# Mutating a nanobody against bacterial thioredoxin

The target was a bacterial thioredoxin, a small protein that reduces disulfide bonds in other proteins.

Target sequence: MSTVELTKENFDQVVSQNDFVLIDFWASWCGPCRQFAPVYEGASERHQDLVFAKVDTEAQPELAAAFEIRSIPTLMIVRENVAVFSQPGALPEPALEDVIGQARGLDMDEVRKSIEDAQ

Starting nanobody (VHH): QVQLVESGGGLVRPGGSLRLSCAASGSTSGIIIMGWYRQAPGKQRELVARIGLFGTTDYADSVKGRFTISRDNAKNAVYLQMNSLKPEDTAVYYCNAEQLRIHGNNYWGQGTQVTVSS

Predicted complex (target, then binder):
């Protein structure tokens, strides 16, 4: 198992101490979340250099509220404390791999500069 | 966009205390880190204290044991309790917020002056 449960107890540490974190916001009652789970787990085994985190929105309502999660599943990708992807909906494996590949290819200096220039 | 407004600065004698406050308003979802930085005349801005969404703290060595950062997520506010103040703590203190969402940014307040003088 290559995924980590993200909770209010470890959120600050996990996000601050890792340069590439994916976050799956999910709940056990959510059918599409259950269909996405094996896709996400499979990706976690193929990309062991990345942190694959999961937030159980039923167990962690404060986390879900902090990000205003209104639809599950929602996938967020964080690189170097910058959210570079955030989208609701279950992704099939090819789409998840494509999104991961695009996130890996980002020049984070350019991303941060673009955010600063947009101020 | 997020707006940060500091308050609580002022003049205090060595050994005294001040409490700084910073309130965030606007589109505040995704603010995961809030903190205080300071800048003395002729020096670079330096970290004083940071606090994560759920209370994880980080302090500059020069203030450990004297300063305490705290956060009220319901009010989108961060506070800095400054005790045992020294002349070398004299600076403009800036509130900072880091927002983790698409198009989120790193936001700064206008600063509040703290002067420690006999």
């Amino acid at each position: 198992m290559s995924t980590v449960e993200l909770t209010k107890e470890n959120f600050d540490q996990v996000v601050s101490q890792n340069d590439f974190v994916l976050i799956d916001f999910w709940a056990s009652w959510c059918g599409p979340c259950r269909q996405f789970a094996p896709v996400y787990e499979g990706a976690s085994e193929r990309h062991q250099d990345l942190v694959f985190a999961k937030v159980d929105t039923e167990a962690q309502p404060e986390l879900a509220a902090a990000f205003e999660i209104r639809s599950i599943p929602t996938l967020m990708i964080v690189r170097e404390n910058v959210a570079v992807f955030s989208q609701p909906g279950a992704l099939p494996e090819p789409a998840l791999e494509d999104v991961i590949g695009q996130a890996r290819g980002l020049d984070m200096d350019e991303v941060r500069k673009s955010i600063e220039d947009a101020q | 966009q997020v707006q940060l407004v500091e308050s609580g600065g002022g003049l205090v004698r060595p050994g005294g205390s001040l409490r700084l406050s910073c309130a965030a308003s606007g589109s505040t979802s995704g603010i995961i880190i809030m903190g205080w930085y300071r800048q003395a005349p002729g020096k670079q801005r330096e970290l004083v204290a940071r606090i994560g969404l759920f209370g994880t703290t980080d302090y500059a060595d020069s203030v450990k044991g004297r300063f305490t950062i705290s956060r009220d997520n319901a009010k989108n506010a961060v506070y800095l309790q400054m005790n045992s103040l020294k002349p070398e703590d004299t600076a403009v203190y800036y509130c900072n917020a880091e927002q983790l969402r698409i198009h989120g940014n790193n936001y700064w307040g206008q600063g509040t002056q703290v002067t420690v003088s006999s």

The site spanned helices and a neighbouring stretch of sheet. The nanobody's CDR1 and CDR2 loops met a helical patch around target F11, D12, A66 and F67, while CDR3 lay across the strands from V78 to S86 and reached I115 in the last helix. Numbering is sequential along each chain and follows no antibody scheme. All structures and binding effects described here were computed, and none was measured.

Each mutant was made from the best design so far, called the template, and compared with it.

## I to W at position 32

Changing I to W at position 32 of CDR1 made little difference to predicted binding, and the starting design remained the template. The isoleucine had rested against the target's aromatic F11 and F67, whereas the tryptophan lay against V15, S16 and N81. The larger ring seems to have traded one patch for another of similar value.

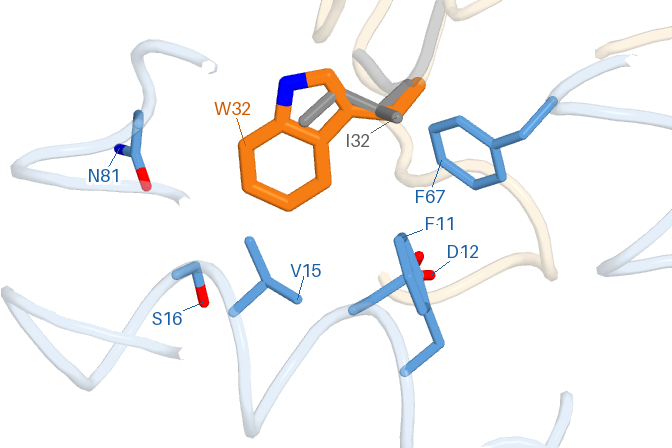
I to W at position 32, with the old side chain in gray, the new one in orange and target residues, including F11, V15, S16, F67 and N81, in blue. Each close-up shows one of several predicted models, with close polar atoms joined by dashes; some don't hold up in repeat predictions, and the text doesn't count them.

## N to Y at position 105

The mutation of N to Y at position 105, in CDR3, was favored by the calculation and carried forward. The asparagine had hydrogen-bonded to target Q119 and the backbone of I115. Tyrosine gave up those bonds but stayed against I115 and extended to V82, R112 and E116. A broad ring lying between strand and helix was probably worth more than polar bonds for which water can compete.

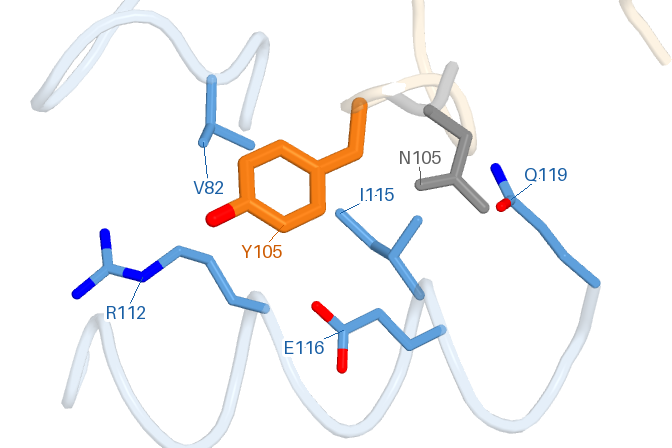
N to Y at position 105, with target V82, R112, I115, E116 and Q119.

## I to P at position 102

With I to P at position 102, the nanobody was predicted to bind far more weakly, so the template kept isoleucine. That CDR3 residue had run along the target strand from A83 to S86. The mutant could not be placed reliably, leaving no new contacts to inspect. Proline restricts the backbone, and the loop, with the neighbours it then had, may have been unable to accommodate it.

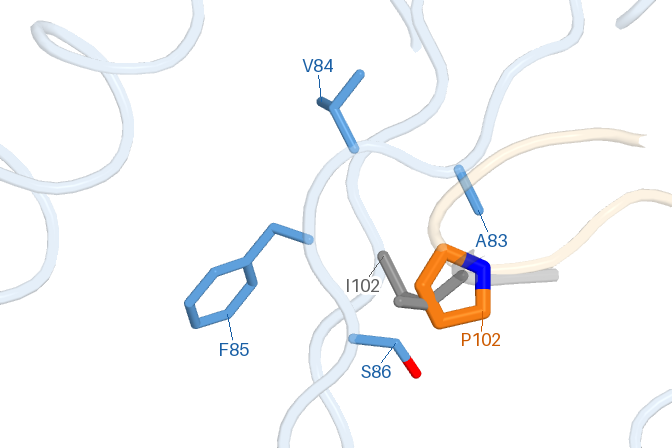
I to P at position 102, beside target A83, V84, F85 and S86.

## S to P at position 29, L to K at 53, G to P at 104

Together, S to P at position 29, L to K at 53 and G to P at 104 were strongly disfavored and were dropped. In the template, S29 met target E68, L53 sat against F11 and A66, and G104 grazed I115 and Q119. No dependable arrangement emerged for the mutant. A charge on a hydrophobic patch or a proline in either loop could have been responsible, but their effects could not be separated.

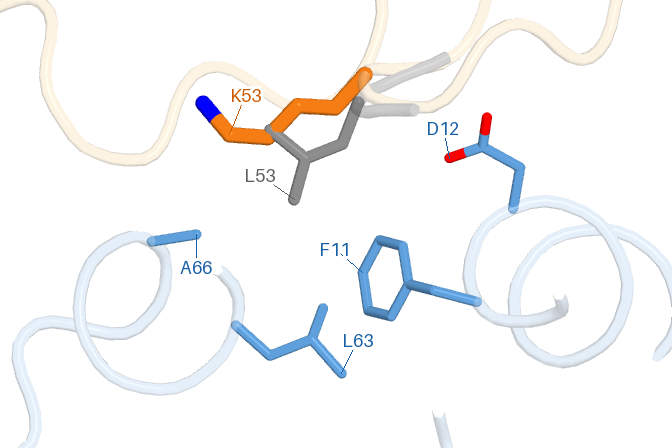
L to K at position 53, with target F11, D12, L63 and A66.

## G to S at position 104

The modelled interface improved with G to S at position 104, and this mutant became the template. The CDR3 glycine had only brushed target I115 and Q119, and serine added just a faint contact with V82. These contacts hardly explain the gain, which may have come from a change in the loop's preferred shape.

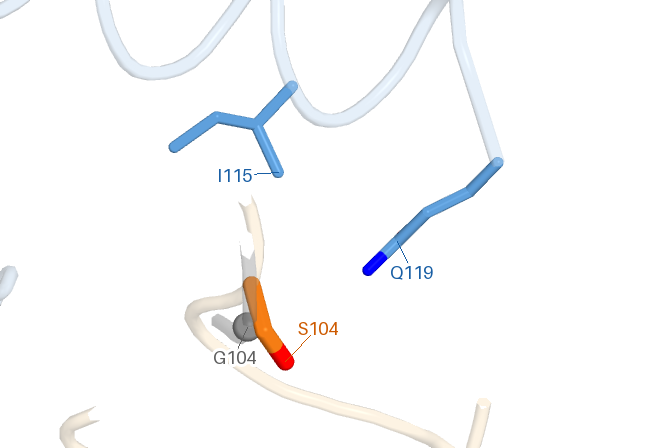
G to S at position 104, near target I115 and Q119.

## S to W at position 29

Changing S to W at position 29 was expected to hurt badly, and serine stayed. The small CDR1 side chain had fitted against target E68, while the tryptophan mutant had no trustworthy placement. Its bulk may have disturbed the adjacent backbone hydrogen bond between binder G30 and target A66.

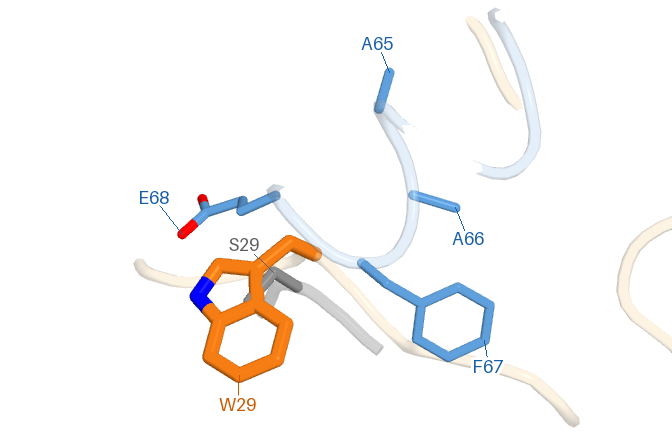
S to W at position 29, with target A65, A66, F67 and E68.

## L to F at position 53

The calculation strongly disfavored L to F at position 53, leaving the template unchanged. This CDR2 leucine had nestled against target F11 and A66 and made a backbone hydrogen bond to D12. With phenylalanine, the position of the binder was uncertain. Both residues are hydrophobic, which suggests that size and shape mattered here.

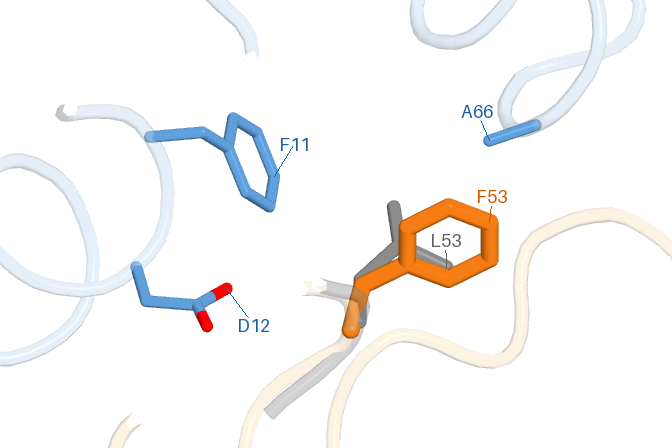
L to F at position 53, with target F11, D12 and A66.

## F to Y at position 54

The mutant with F to Y at position 54, also in CDR2, was predicted to bind more weakly and was set aside. Tyrosine kept the contacts with target K8, F11 and L63 and the backbone bond to D12. It lost E62, however, and binder L53 came away from target A66. Making room for the hydroxyl may have nudged the loop out of its seat.

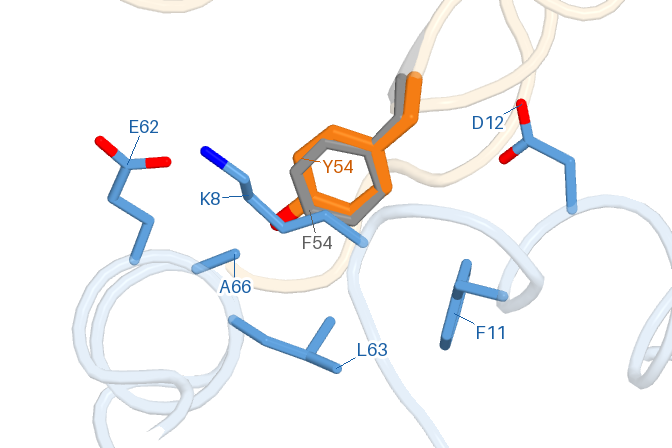
F to Y at position 54, among target K8, F11, D12, E62, L63 and A66.

## I to V at position 102

Shortening I to V at position 102 left the prediction about level, and the template did not change. Valine held on to target A83, F85 and S86 but lost V84, while binder N106 gained a backbone hydrogen bond to target Q119. The extra carbon of isoleucine appeared dispensable.

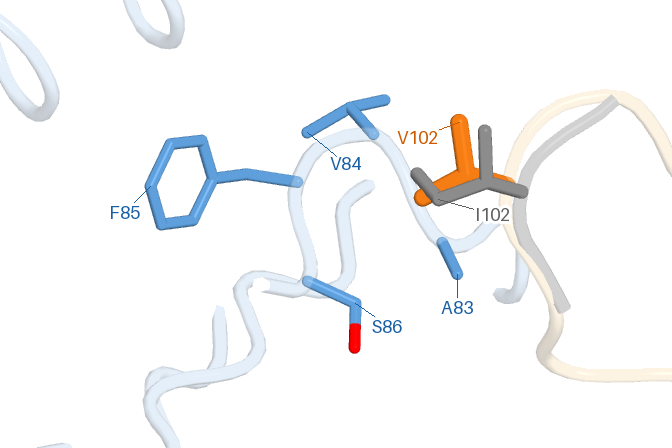
I to V at position 102, along target A83 to S86.

## E to L at position 98

The change of E to L at position 98, in CDR3, was expected to help and entered the template. Glutamate had scarcely reached target N81, whereas leucine settled against it. Binder N106 gained a backbone bond to target Q119, although I102 lost target A83 and Y105 lost target E116. The benefit may have come from removing a charge at the rim, from closer packing or from a shift of the loop.

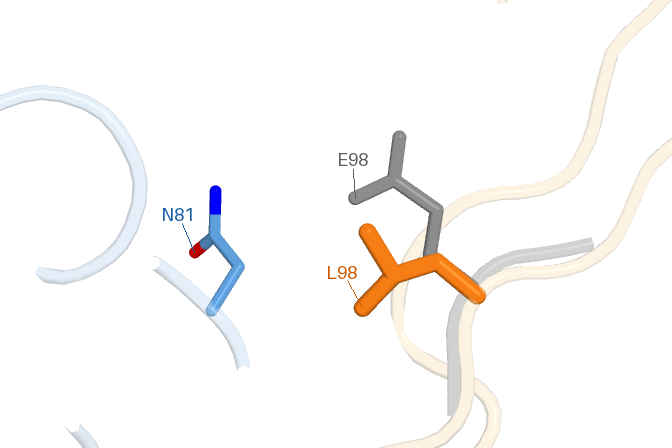
E to L at position 98, next to target N81.

## I to Y at position 102, S to G at 104, Y to S at 105

With I to Y at position 102, S to G at 104 and Y to S at 105, the modelled interface deteriorated sharply, and none was kept. Y102 retained target V84 but lost F85, and G104 only skimmed I115. S105 made glancing contacts where tyrosine had covered V82, R112 and I115, and the bond from binder N106 to target Q119 disappeared. Undoing earlier gains at 104 and 105 plausibly contributed, though no mutation was isolated.

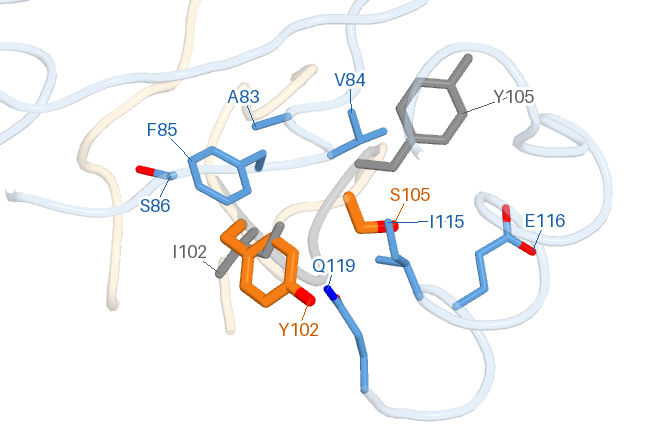
Y to S at position 105 and I to Y at position 102, with target A83 to S86, I115, E116 and Q119.

## S to G at position 29, F to W at 54, I to M at 102

Combining S to G at position 29, F to W at 54 and I to M at 102 weakened predicted binding, so the template stood. Glycine loosened the contact with target E68, but W54 kept the partners of phenylalanine and M102 spread from A83 to S86. Binder R101 even gained a salt bridge to target E68. The contacts therefore did not account well for the decline.

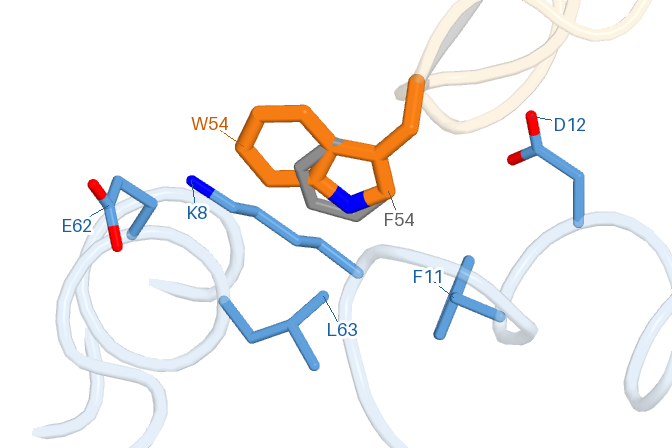
F to W at position 54, among target K8, F11, D12, E62 and L63.

## L to V at position 98, I to V at 102, H to G at 103

The mutant carrying L to V at position 98, I to V at 102 and H to G at 103 was predicted to bind more tightly and became the template. V98 drew back from target N81, while V102 kept F85 and exchanged V84 for A83 and S86. Histidine had lightly touched target I115, and glycine lightly touched both I115 and A83. Valine at 102 had been neutral on an earlier template, so the gain may have involved the other mutations or the combination, perhaps through a more pliable loop.

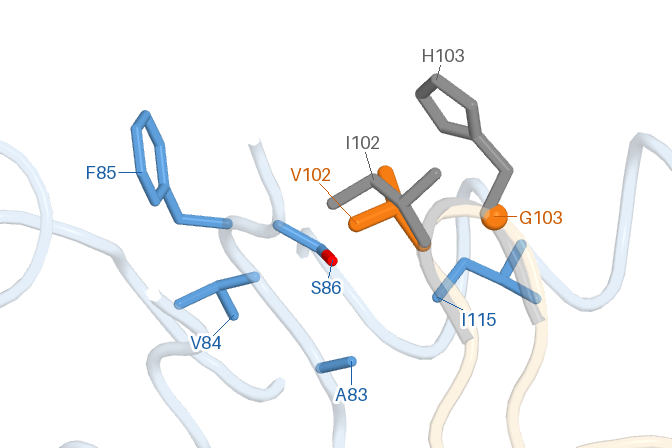
I to V at position 102 and H to G at position 103, with target A83 to S86 and I115.

## I to V at position 32

The calculation was essentially indifferent to I to V at position 32, and isoleucine was retained. Valine leaned on target F11 and F67 as isoleucine had, so a slightly smaller aliphatic group seemed sufficient for these rings.

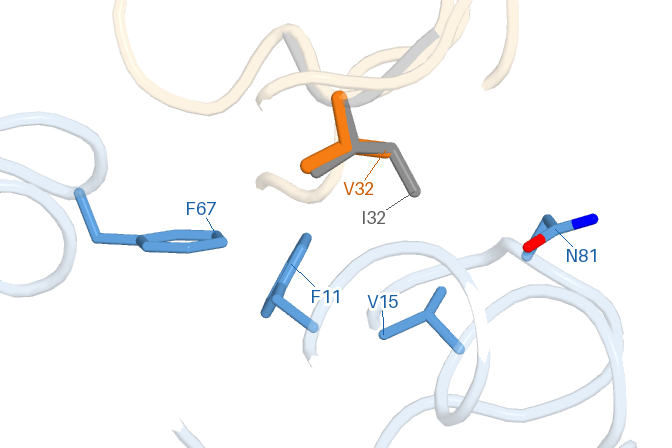
I to V at position 32, with target F11, V15, F67 and N81.

## G to L at position 103

Changing G to L at position 103 was heavily disfavored, and glycine stayed. Leucine made only marginal contact with target I115, and binder V102 lost its hold on target A83. Glycine probably allowed a backbone turn or close approach that was difficult with a bulky side chain.

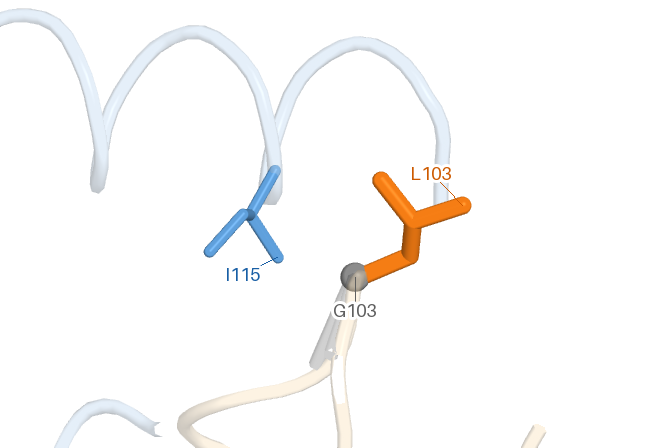
G to L at position 103, near target I115.

## V to P at position 102

With V to P at position 102, predicted binding was about the same, and the template kept valine. Proline stayed against target S86 but gave up A83 and F85. The same residue had been very damaging earlier, before positions 98, 103 and 104 changed. Its cost thus seemed to depend on the surrounding loop, with the adjacent G103 possibly absorbing the constraint.

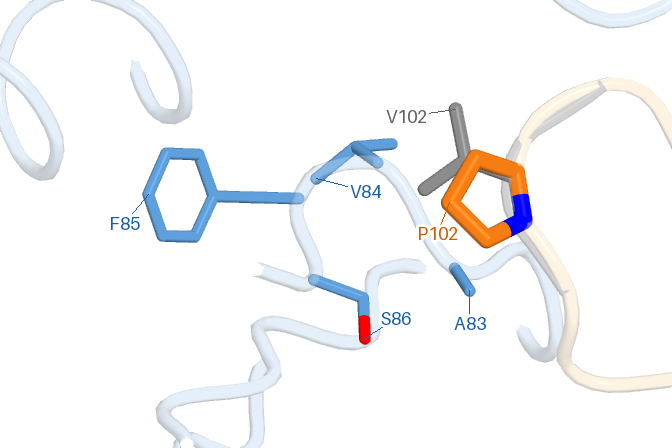
V to P at position 102, along target A83 to S86.

## L to V at position 53, L to F at 100, Y to P at 105

The combination of L to V at position 53, L to F at 100 and Y to P at 105 was predicted to bind much more weakly and was discarded. V53 lost target A66, F100 exchanged V82 for V15, and P105 left V82 and R112 to sit against I115 and Q119. A new hydrogen bond from binder S29 to target E68 and a contact from F54 to target D12 did not compensate. Uncovering V82 was one plausible cost, but any of the mutations could have contributed.

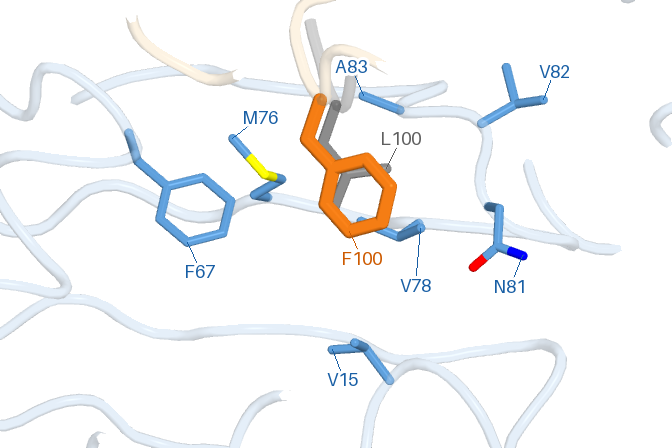
L to F at position 100, with target residues including V15, F67, V78, N81 and V82.

## The final design and what this target wants

Best design overall: QVQLVESGGGLVRPGGSLRLSCAASGSTSGIIIMGWYRQAPGKQRELVARIGLFGTTDYADSVKGRFTISRDNAKNAVYLQMNSLKPEDTAVYYCNAVQLRVGSYNYWGQGTQVTVSS

Relative to the start, it carried E to V at position 98, I to V at 102, H to G at 103, G to S at 104 and N to Y at 105, all in CDR3. It was predicted to bind far more tightly, and its interface was modelled with confidence.

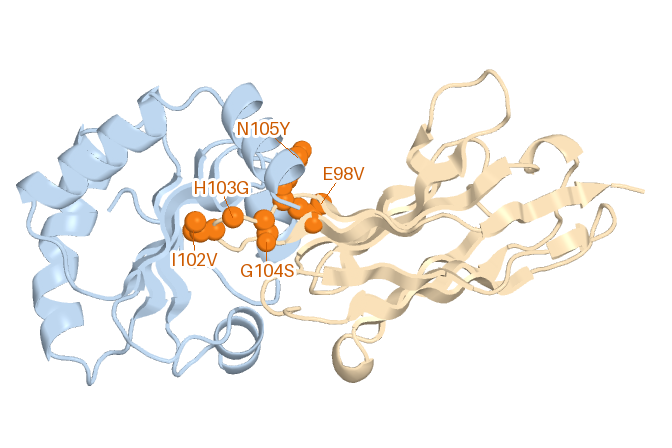
The final complex, with the target in pale blue, the binder in pale orange and the side chains that differ from the start as orange spheres.

On the helical patch, the predictions favored keeping binder L53 and F54 against target F11 and its neighbours, a small serine at 29 and a hydrophobic residue at 32, where size mattered little. Hydrogen bonds framed this packing, running from binder G30 to target A66 and from binder residues 53 to 56 to target D12.

In CDR3, they favored retaining L100 against target F67, V78 and V82, a compact hydrophobic residue at 102 along the strand, and tyrosine at 105 spanning target V82, R112 and I115. Binder N106 and Y107 completed the interface at target Q119. The best-rated loop also had an uncharged aliphatic residue at 98, glycine at 103 and serine at 104, although these hardly touched the target.

The predictions argued against bulk at 29 or 103, phenylalanine at 53 and tyrosine at 54, and against the combinations that removed the ring at 105. Proline was at best tolerated, at 102 and only once the surrounding loop had changed.